Interviewer: The target is a HipA-like protein from Saprospira grandis, possibly a single domain of it: MRKATVLFKGEEAADIWQEKDGSFGFRYRDAWFADPLRPSIIFRMPKSQQEYRSEHLFAYFFSILPEGGFRKRLCRDLKIDEDDDFGLLLRLAVEDATGAITLKDVEDV

The starting design is a 90-residue minibinder: SRFERILRLLFQLAEALDFLKDFADKNFSPEEFEIALEQLGRIFERLFRKFRRAIEEMEDEEERKKFRDRFERLYREYEREFREVLRRFR

Computed backbone of the complex, before any changes:
């Protein structure tokens, strides 16, 4: 299982992970979920539900990954499978345009 | 496969567009509105770029034209809906 902490504006808001079977999970941290003043940080994964599961990498995270020839070269240099979206996401620690969402504490279990 | 990747891009675009169509009717907090708007813009920009690149890499001219037409229809719909969201929240 590969896992990372999702930060919103530097605060720990959620966890994202990939299971051994290749499926994905996203879960708001208990404190973030319980606090009505803390926002839903991903537009398609609101706090109406604490945990989300999917066969495919969630759209937000998929959309910010590099593509094309640059992706091919990057994966070659990093020795990551070109089709391994999550591995690439974890290695790049990619953030959104405003830097509001970042990843840290990458774990490979 | 390349075809499965194109279909996934279409599904992602369609789902994001459905959300955008309902966006103005939702009771977002000001902070949630800003988050959603930024993410929608980023998701659409990246997905359309990925979709255009995948189309350009197709070898079959008839398939390339078919998906290019689909791209243009989706892009025009996206522009229309996004402009409507901005109009309602100005």
């Amino acid at each position: 299982m590969r896992k990372a902490t999702v930060l919103f504006k530097g605060e720990e808001a959620a966890d994202i992970w990939q299971e051994k079977d290749g499926s994905f999970g996203f879960r708001y941290r208990d404190a973030w979920f319980a606090d009505p003043l803390r926002p839903s940080i991903i537009f398609r994964m609101p706090k109406s539900q604490q945990e989300y599961r999917s066969e495919h990498l969630f759209a937000y995270f998929f959309s910010i990954l590099p593509e094309g020839g640059f992706r091919k070269r990057l994966c070659r240099d990093l020795k990551i499978d070109e089709d391994d979206d999550f591995g690439l996401l974890l290695r790049l620690a990619v953030e959104d345009a405003t830097g509001a969402i970042t990843l840290k504490d990458v774990e490979d279990v | 496969s390349r075809f499965e990747r194109i279909l996934r891009l279409l599904f992602q675009l369609a789902e994001a567009l459905d959300f955008l169509k309902d966006f103005a009717d939702k009771n977002f907090s000001p902070e949630e509105f800003e988050i959603a708007l930024e993410q929608l813009g980023r998701i659409f920009e990246r997905l359309f770029r990925k979709f255009r690149r995948a189309i350009e890499e197709m070898e079959d001219e008839e398939e390339r034209k078919k998906f290019r037409d689909r791209f243009e229809r989706l892009y025009r719909e996206y522009e229309r809906e996004f402009r409507e969201v901005l109009r309602r929240f100005r």

What is the site like?

Designer: It is mostly loops. The target offers hydrophobic side chains such as Phe43 and Phe62, with charged ones such as Arg44 and Glu67. All structures and binding outcomes here are predicted by computation, not measured. The starting design has no reliable pose, and it is our first incumbent, the best design so far.

Interviewer: What does changing the binder's Ile35 to Thr, in helix 2, do?

Designer: The variant ranks lower. Neither version docks convincingly, so contacts cannot say why.

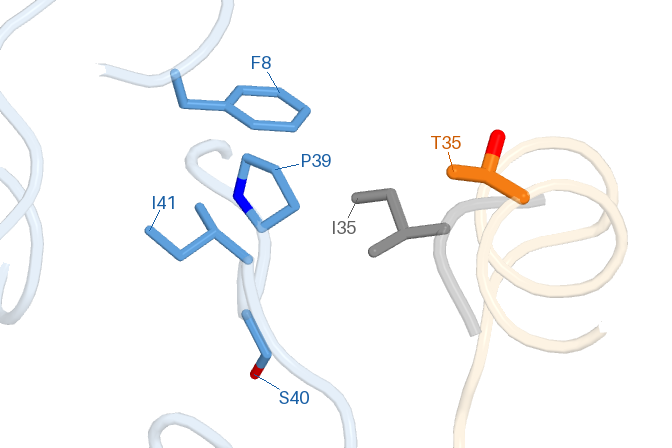
Ile35 to Thr near target Phe8, Pro39 and Ile41, with the old side chain gray, the new one orange and target residues blue. Here and below, any dashes link polar atoms that lie close in one sampled model; only those that persist from model to model count as bonds in the text.

Interviewer: And Glu32 to Asp, Gln39 to Phe, Leu40 to Ile and Arg53 to Lys, all in helix 2?

Designer: Together they come out behind in the prediction, still without a pose to interpret.

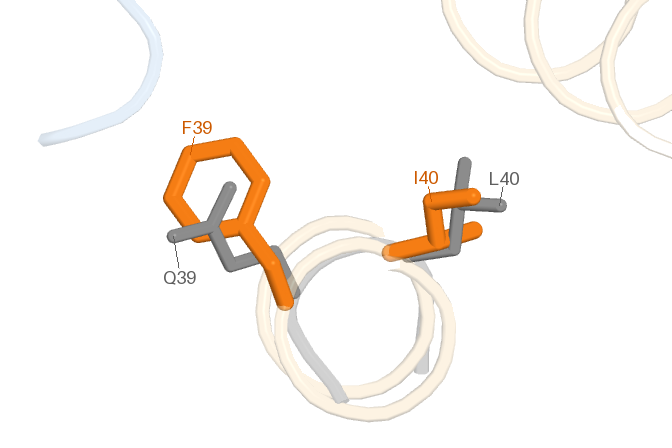
Gln39 to Phe and Leu40 to Ile, with the old binder laid onto the new pose and no target residue near enough to draw.

Interviewer: What about Glu15 to Phe in helix 1, with Glu31 to Val, Glu32 to Pro and Gln39 to Ala in helix 2?

Designer: Predicted binding is reduced, and placement remains uncertain. Proline can disturb a helix, but no single substitution can be blamed.

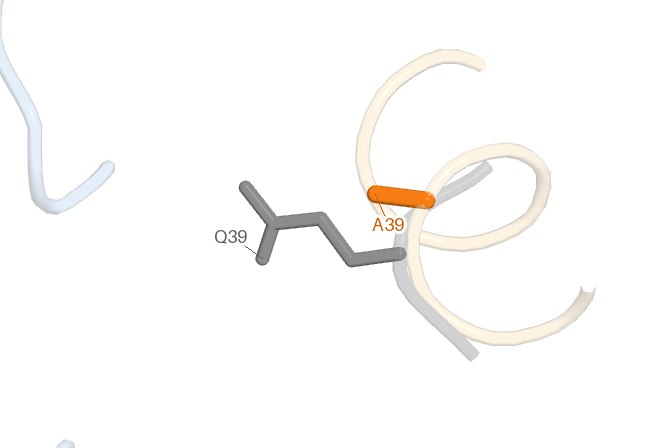
Gln39 to Ala, with the old binder overlaid on the new pose and no target residue within drawing range.

Interviewer: How about Gln12 to Tyr in helix 1 and Arg46 to Asn in helix 2?

Designer: This variant ranks far higher and becomes the incumbent, now with a defined pose. Tyr12 hydrogen-bonds to the backbone of target Leu57 and rests against target Ala59 and Phe62. Asn46 contacts target Ser63 and bonds to its backbone. These bonds plausibly anchor both helices, though the pair shares the credit.

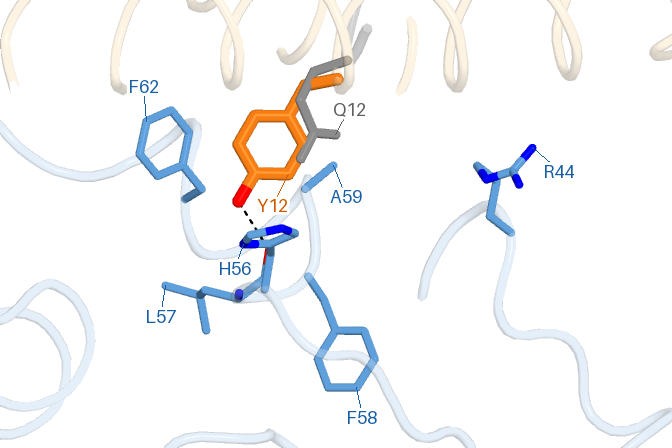
Gln12 to Tyr beside target Leu57, Ala59 and Phe62.

Interviewer: What follows from Leu9 to Tyr and Ile35 to Ala?

Designer: Leu9, in helix 1, touches target Phe62, while Ile35 lies against target Phe8, Pro39 and Ile41. The variant ranks lower. Tyr9 keeps its partner, but Ala35 makes no lasting contact, and binder Glu31 loses a salt bridge to target Lys9. Alanine is probably too short for that patch, although the tyrosine may also cost something.

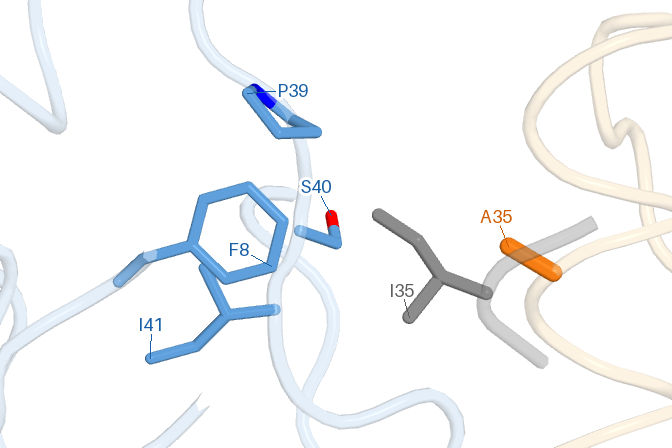
Ile35 to Ala beside target Phe8, Pro39 and Ile41.

Interviewer: And Ser1 to Phe with Phe19 to Ile?

Designer: Ser1 sits in a loop without a stable partner; Phe19, in helix 1, lies on target Phe43 and Arg44. Predicted binding is sharply reduced. Phe1 finds no partner either, Ile19 touches the same pair, and binder Ala16 loses target Phe43. A branched side chain may be a poor replacement for a flat ring there.

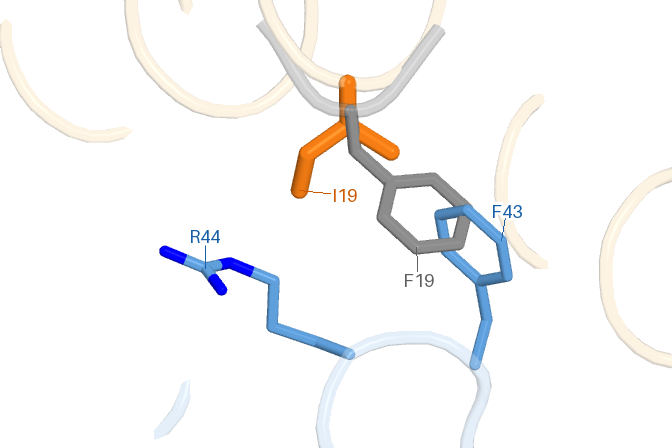
Phe19 to Ile against target Phe43 and Arg44.

Interviewer: What about Phe19 to Leu alone, facing that same pair?

Designer: It comes out far behind in the prediction. Leu19 still reaches both, but packing shifts: target Phe43 gains binder Phe23, Phe28 and Ala36 while losing binder Ala16 and Ile43. The ring itself seems to matter, perhaps because it stacks well with aromatic and arginine side chains.

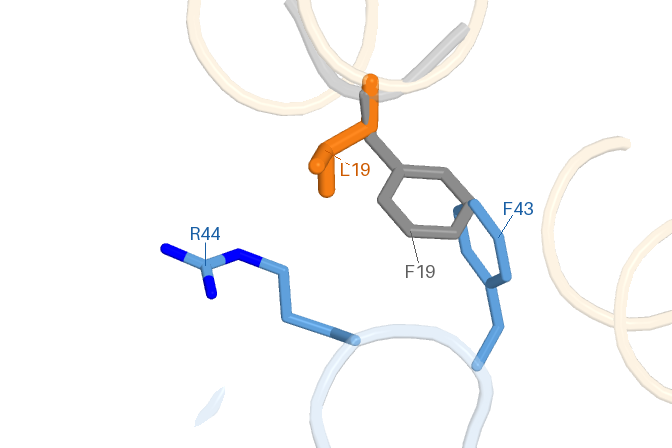
Phe19 to Leu against target Phe43 and Arg44.

Interviewer: Take Glu15 to His, Glu32 to Ala, Ile35 to Leu and Arg42 to Asn. What happens?

Designer: Glu15 forms a salt bridge with target Arg44, as Arg42 does with target Asp96. Glu32 hydrogen-bonds to target Ser40, and Ile35 covers its hydrophobic patch. The variant ranks far lower and can no longer be placed reliably. Removing several polar links at once is a likely cause.

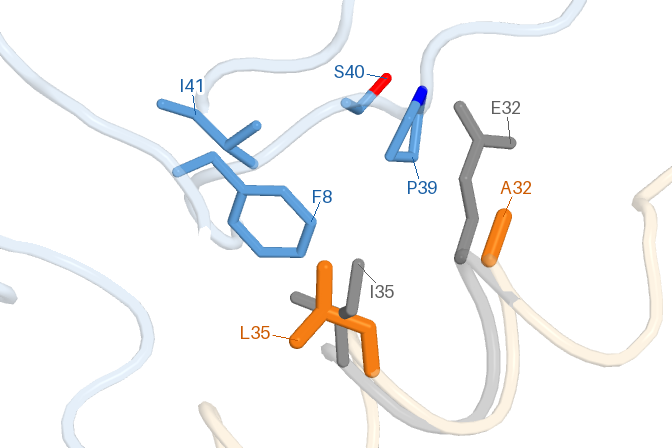
Ile35 to Leu and Glu32 to Ala near target Phe8, Pro39, Ser40 and Ile41.

Interviewer: How does Tyr12 to Gln fare with Ile43 to Val?

Designer: Tyr12 holds target Leu57, Ala59 and Phe62; the binder's Ile43, in helix 2, meets target Phe43, Tyr60 and Ser63. Predicted binding is reduced. Val43 retains those partners, while Gln12 keeps the backbone bond but loses target Ala59, suggesting that the ring's packing is missed.

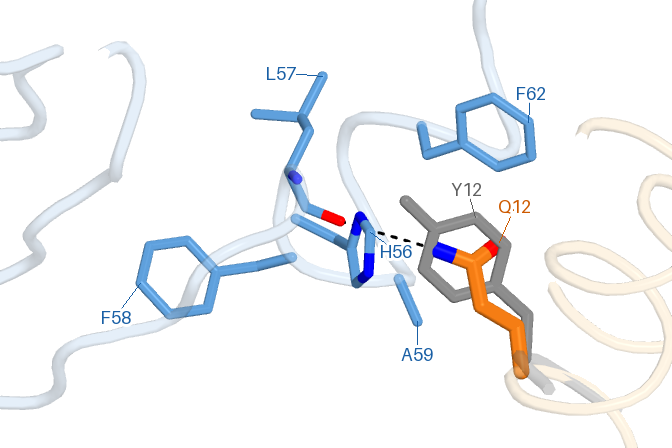
Tyr12 to Gln beside target Leu57, Ala59 and Phe62.

Interviewer: And Ile43 to Val by itself, in the same pocket?

Designer: It ranks higher and is carried forward, which points to Gln12 as the previous variant's liability. Val43 has isoleucine's partners, while binder Ala16 loses target Phe43 and binder Glu38 loses target Thr98. The contacts do not explain the gain; a smaller side chain may simply sit more comfortably.

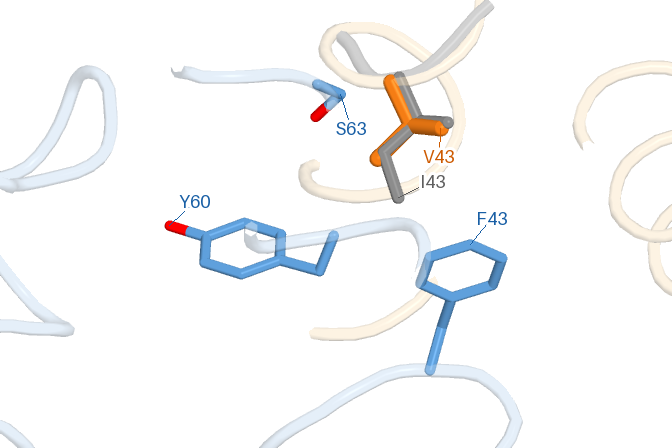
Ile43 to Val among target Phe43, Tyr60 and Ser63.

Interviewer: What does Tyr12 to Asn do?

Designer: Tyrosine supplies both packing and the bond to target Leu57. With asparagine, predicted binding is greatly reduced. Asn12 still touches target Ala59 and Phe62 but lacks that bond, probably because it is too short. Binder Lys50 and Arg53 also lose target Phe62 and Gly68, respectively.

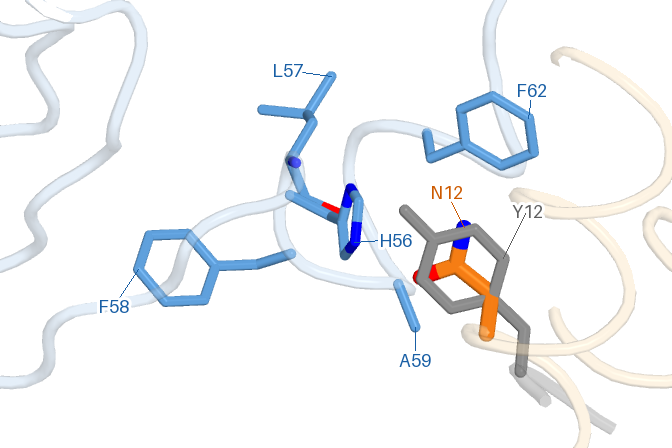
Tyr12 to Asn beside target Leu57, Ala59 and Phe62.

Interviewer: And Leu40 to Val?

Designer: Leu40 leans on target Phe43. Predicted binding is essentially unchanged, so the incumbent keeps leucine. Val40 reaches the same ring, suggesting some freedom in size here.

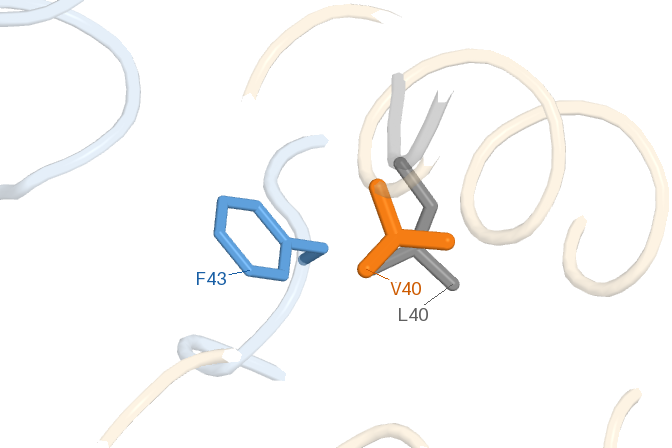
Leu40 to Val next to target Phe43.

Interviewer: What about Arg5 to Leu, Arg8 to Leu, Arg42 to Ile and Arg53 to Ile?

Designer: In helix 1, Arg5 sits near the like charge of target Arg71, and Arg8 forms a salt bridge with target Asp85. In helix 2, Arg42 now only grazes target Asp96, while Arg53 pairs with target Glu67 and touches target Gly68. The variant comes out ahead in the prediction and becomes the incumbent.

Leu5 brushes target Phe62, Leu8 lies against target His56 and Phe62, Ile42 meets target Ala97, and Ile53 stays against target Glu67. Binder Lys50 gains a bond to the backbone of target Ser63. Less repulsion and added nonpolar packing may outweigh the lost salt bridges, but the substitutions cannot be credited separately.

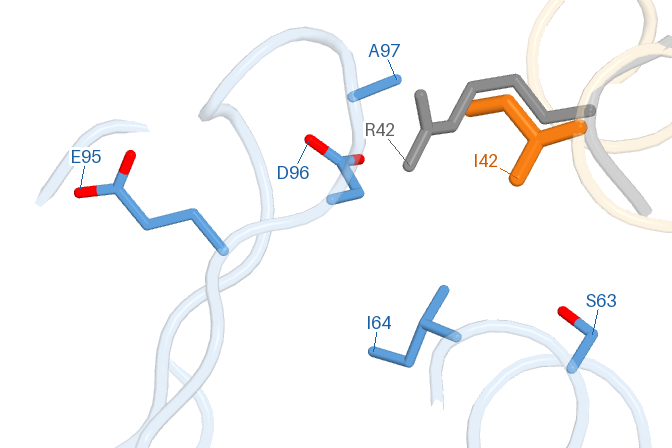
Arg42 to Ile near target Ser63, Asp96 and Ala97.

Interviewer: How does Glu31 to Met fare?

Designer: Glu31 touches target Pro39. The variant ranks about level, and glutamate stays. Met31 makes the same contact, so the charge appears to matter little.

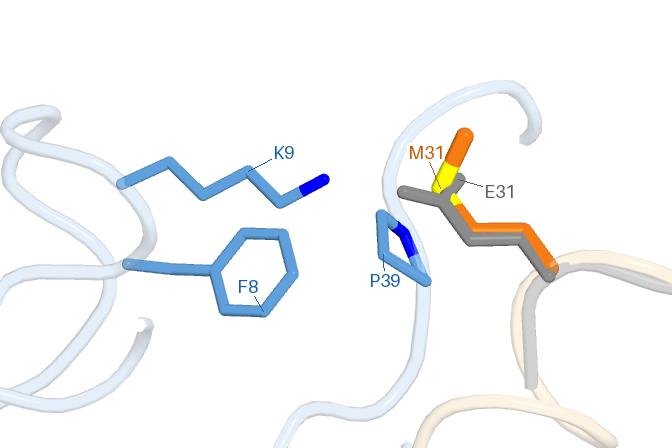
Glu31 to Met near target Phe8, Lys9 and Pro39.

Interviewer: And Glu15 to Tyr, Glu31 to Tyr, Gln39 to Trp and Asn46 to His?

Designer: Glu15 pairs with target Arg44, Glu31 touches target Pro39, and Asn46 bonds to target Ser63. Gln39 hydrogen-bonds to the backbone of target Ile41 and Phe43, nestled against target Ile42, Phe43 and Tyr60. This variant falls far behind in the prediction, with no dependable pose. Bulky rings probably cannot reproduce those close polar contacts, though the blame cannot be divided.

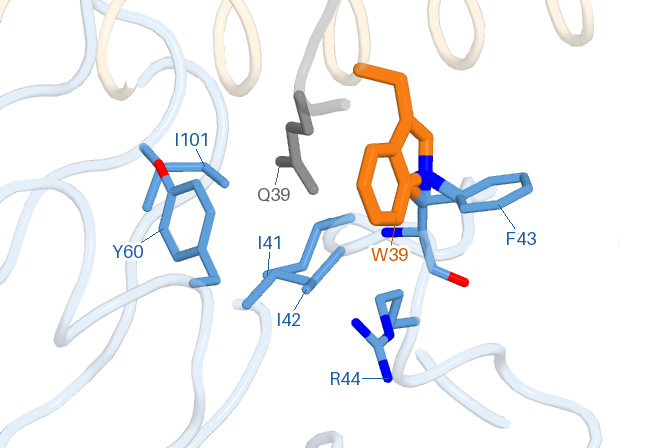
Gln39 to Trp among target Ile41, Ile42, Phe43 and Tyr60.

Interviewer: What about Leu9 to Phe, Tyr12 to Phe, Phe19 to Ala and Ala36 to Gly?

Designer: Leu9 touches target Phe62, Tyr12 bonds to target Leu57, Phe19 covers target Phe43 and Arg44, and Ala36, in helix 2, skims target Phe43. The variant ranks far lower. Positions 9, 12 and 19 keep their packing partners, but Phe12 has no hydroxyl for the backbone bond. Gly36 makes no lasting contact, and binder Glu15 loses its salt bridge. The missing hydroxyl and the missing ring at 19 are plausible causes, and glycine may loosen the helix.

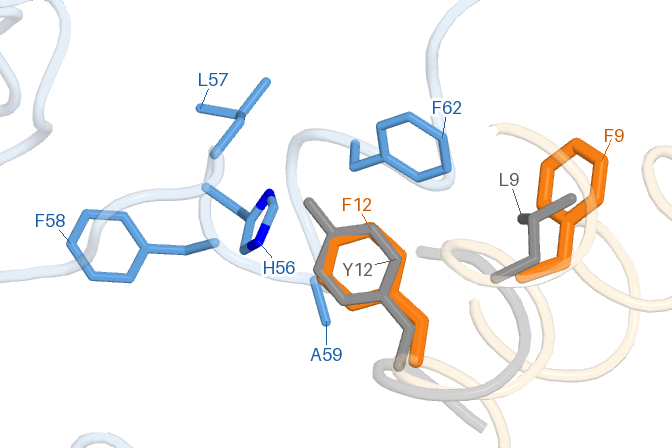
Tyr12 to Phe and Leu9 to Phe near target Leu57, Ala59 and Phe62.

Interviewer: Which design stands best overall?

Designer: The one combining Gln12 to Tyr, Arg46 to Asn, Ile43 to Val, Arg5 to Leu, Arg8 to Leu, Arg42 to Ile and Arg53 to Ile. It ranks far above the start, with a confidently predicted interface: SRFELILLLLFYLAEALDFLKDFADKNFSPEEFEIALEQLGIVFENLFRKFRIAIEEMEDEEERKKFRDRFERLYREYEREFREVLRRFR

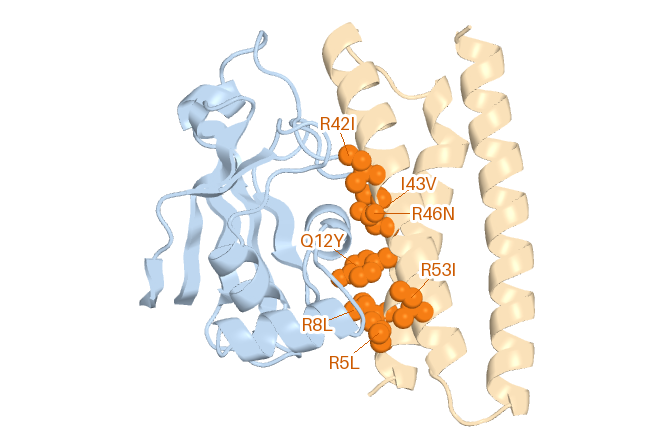
The whole final complex, with the target pale blue, the binder pale orange and side chains that differ from the start as orange spheres.

Interviewer: So what does this target want from a binder?

Designer: The predictions favor two helices that cover target Phe43 and Phe62 and hydrogen-bond to the nearby backbone. The clearest preferences are at binder positions 12, 19 and 43: tyrosine at 12 for both packing and reach to target Leu57, phenylalanine at 19 against target Phe43 and Arg44, and valine over isoleucine at 43.

With less direct support, they favor the binder's amides Gln39 and Asn46 for backbone bonds, Glu15 facing target Arg44, Glu32 facing target Ser40, and aliphatic side chains at binder positions 8, 9, 35 and 42. Binder Arg49 and Lys50 pair with target Glu67 in the model, though no variant tests them. Binder positions 31 and 40 tolerate the individual substitutions tried.

The predictions argue against shortening binder residue 12 or removing the ring at 19 and, more tentatively, against trimming Ile35 or replacing the interface's hydrogen-bonding side chains with bulky rings.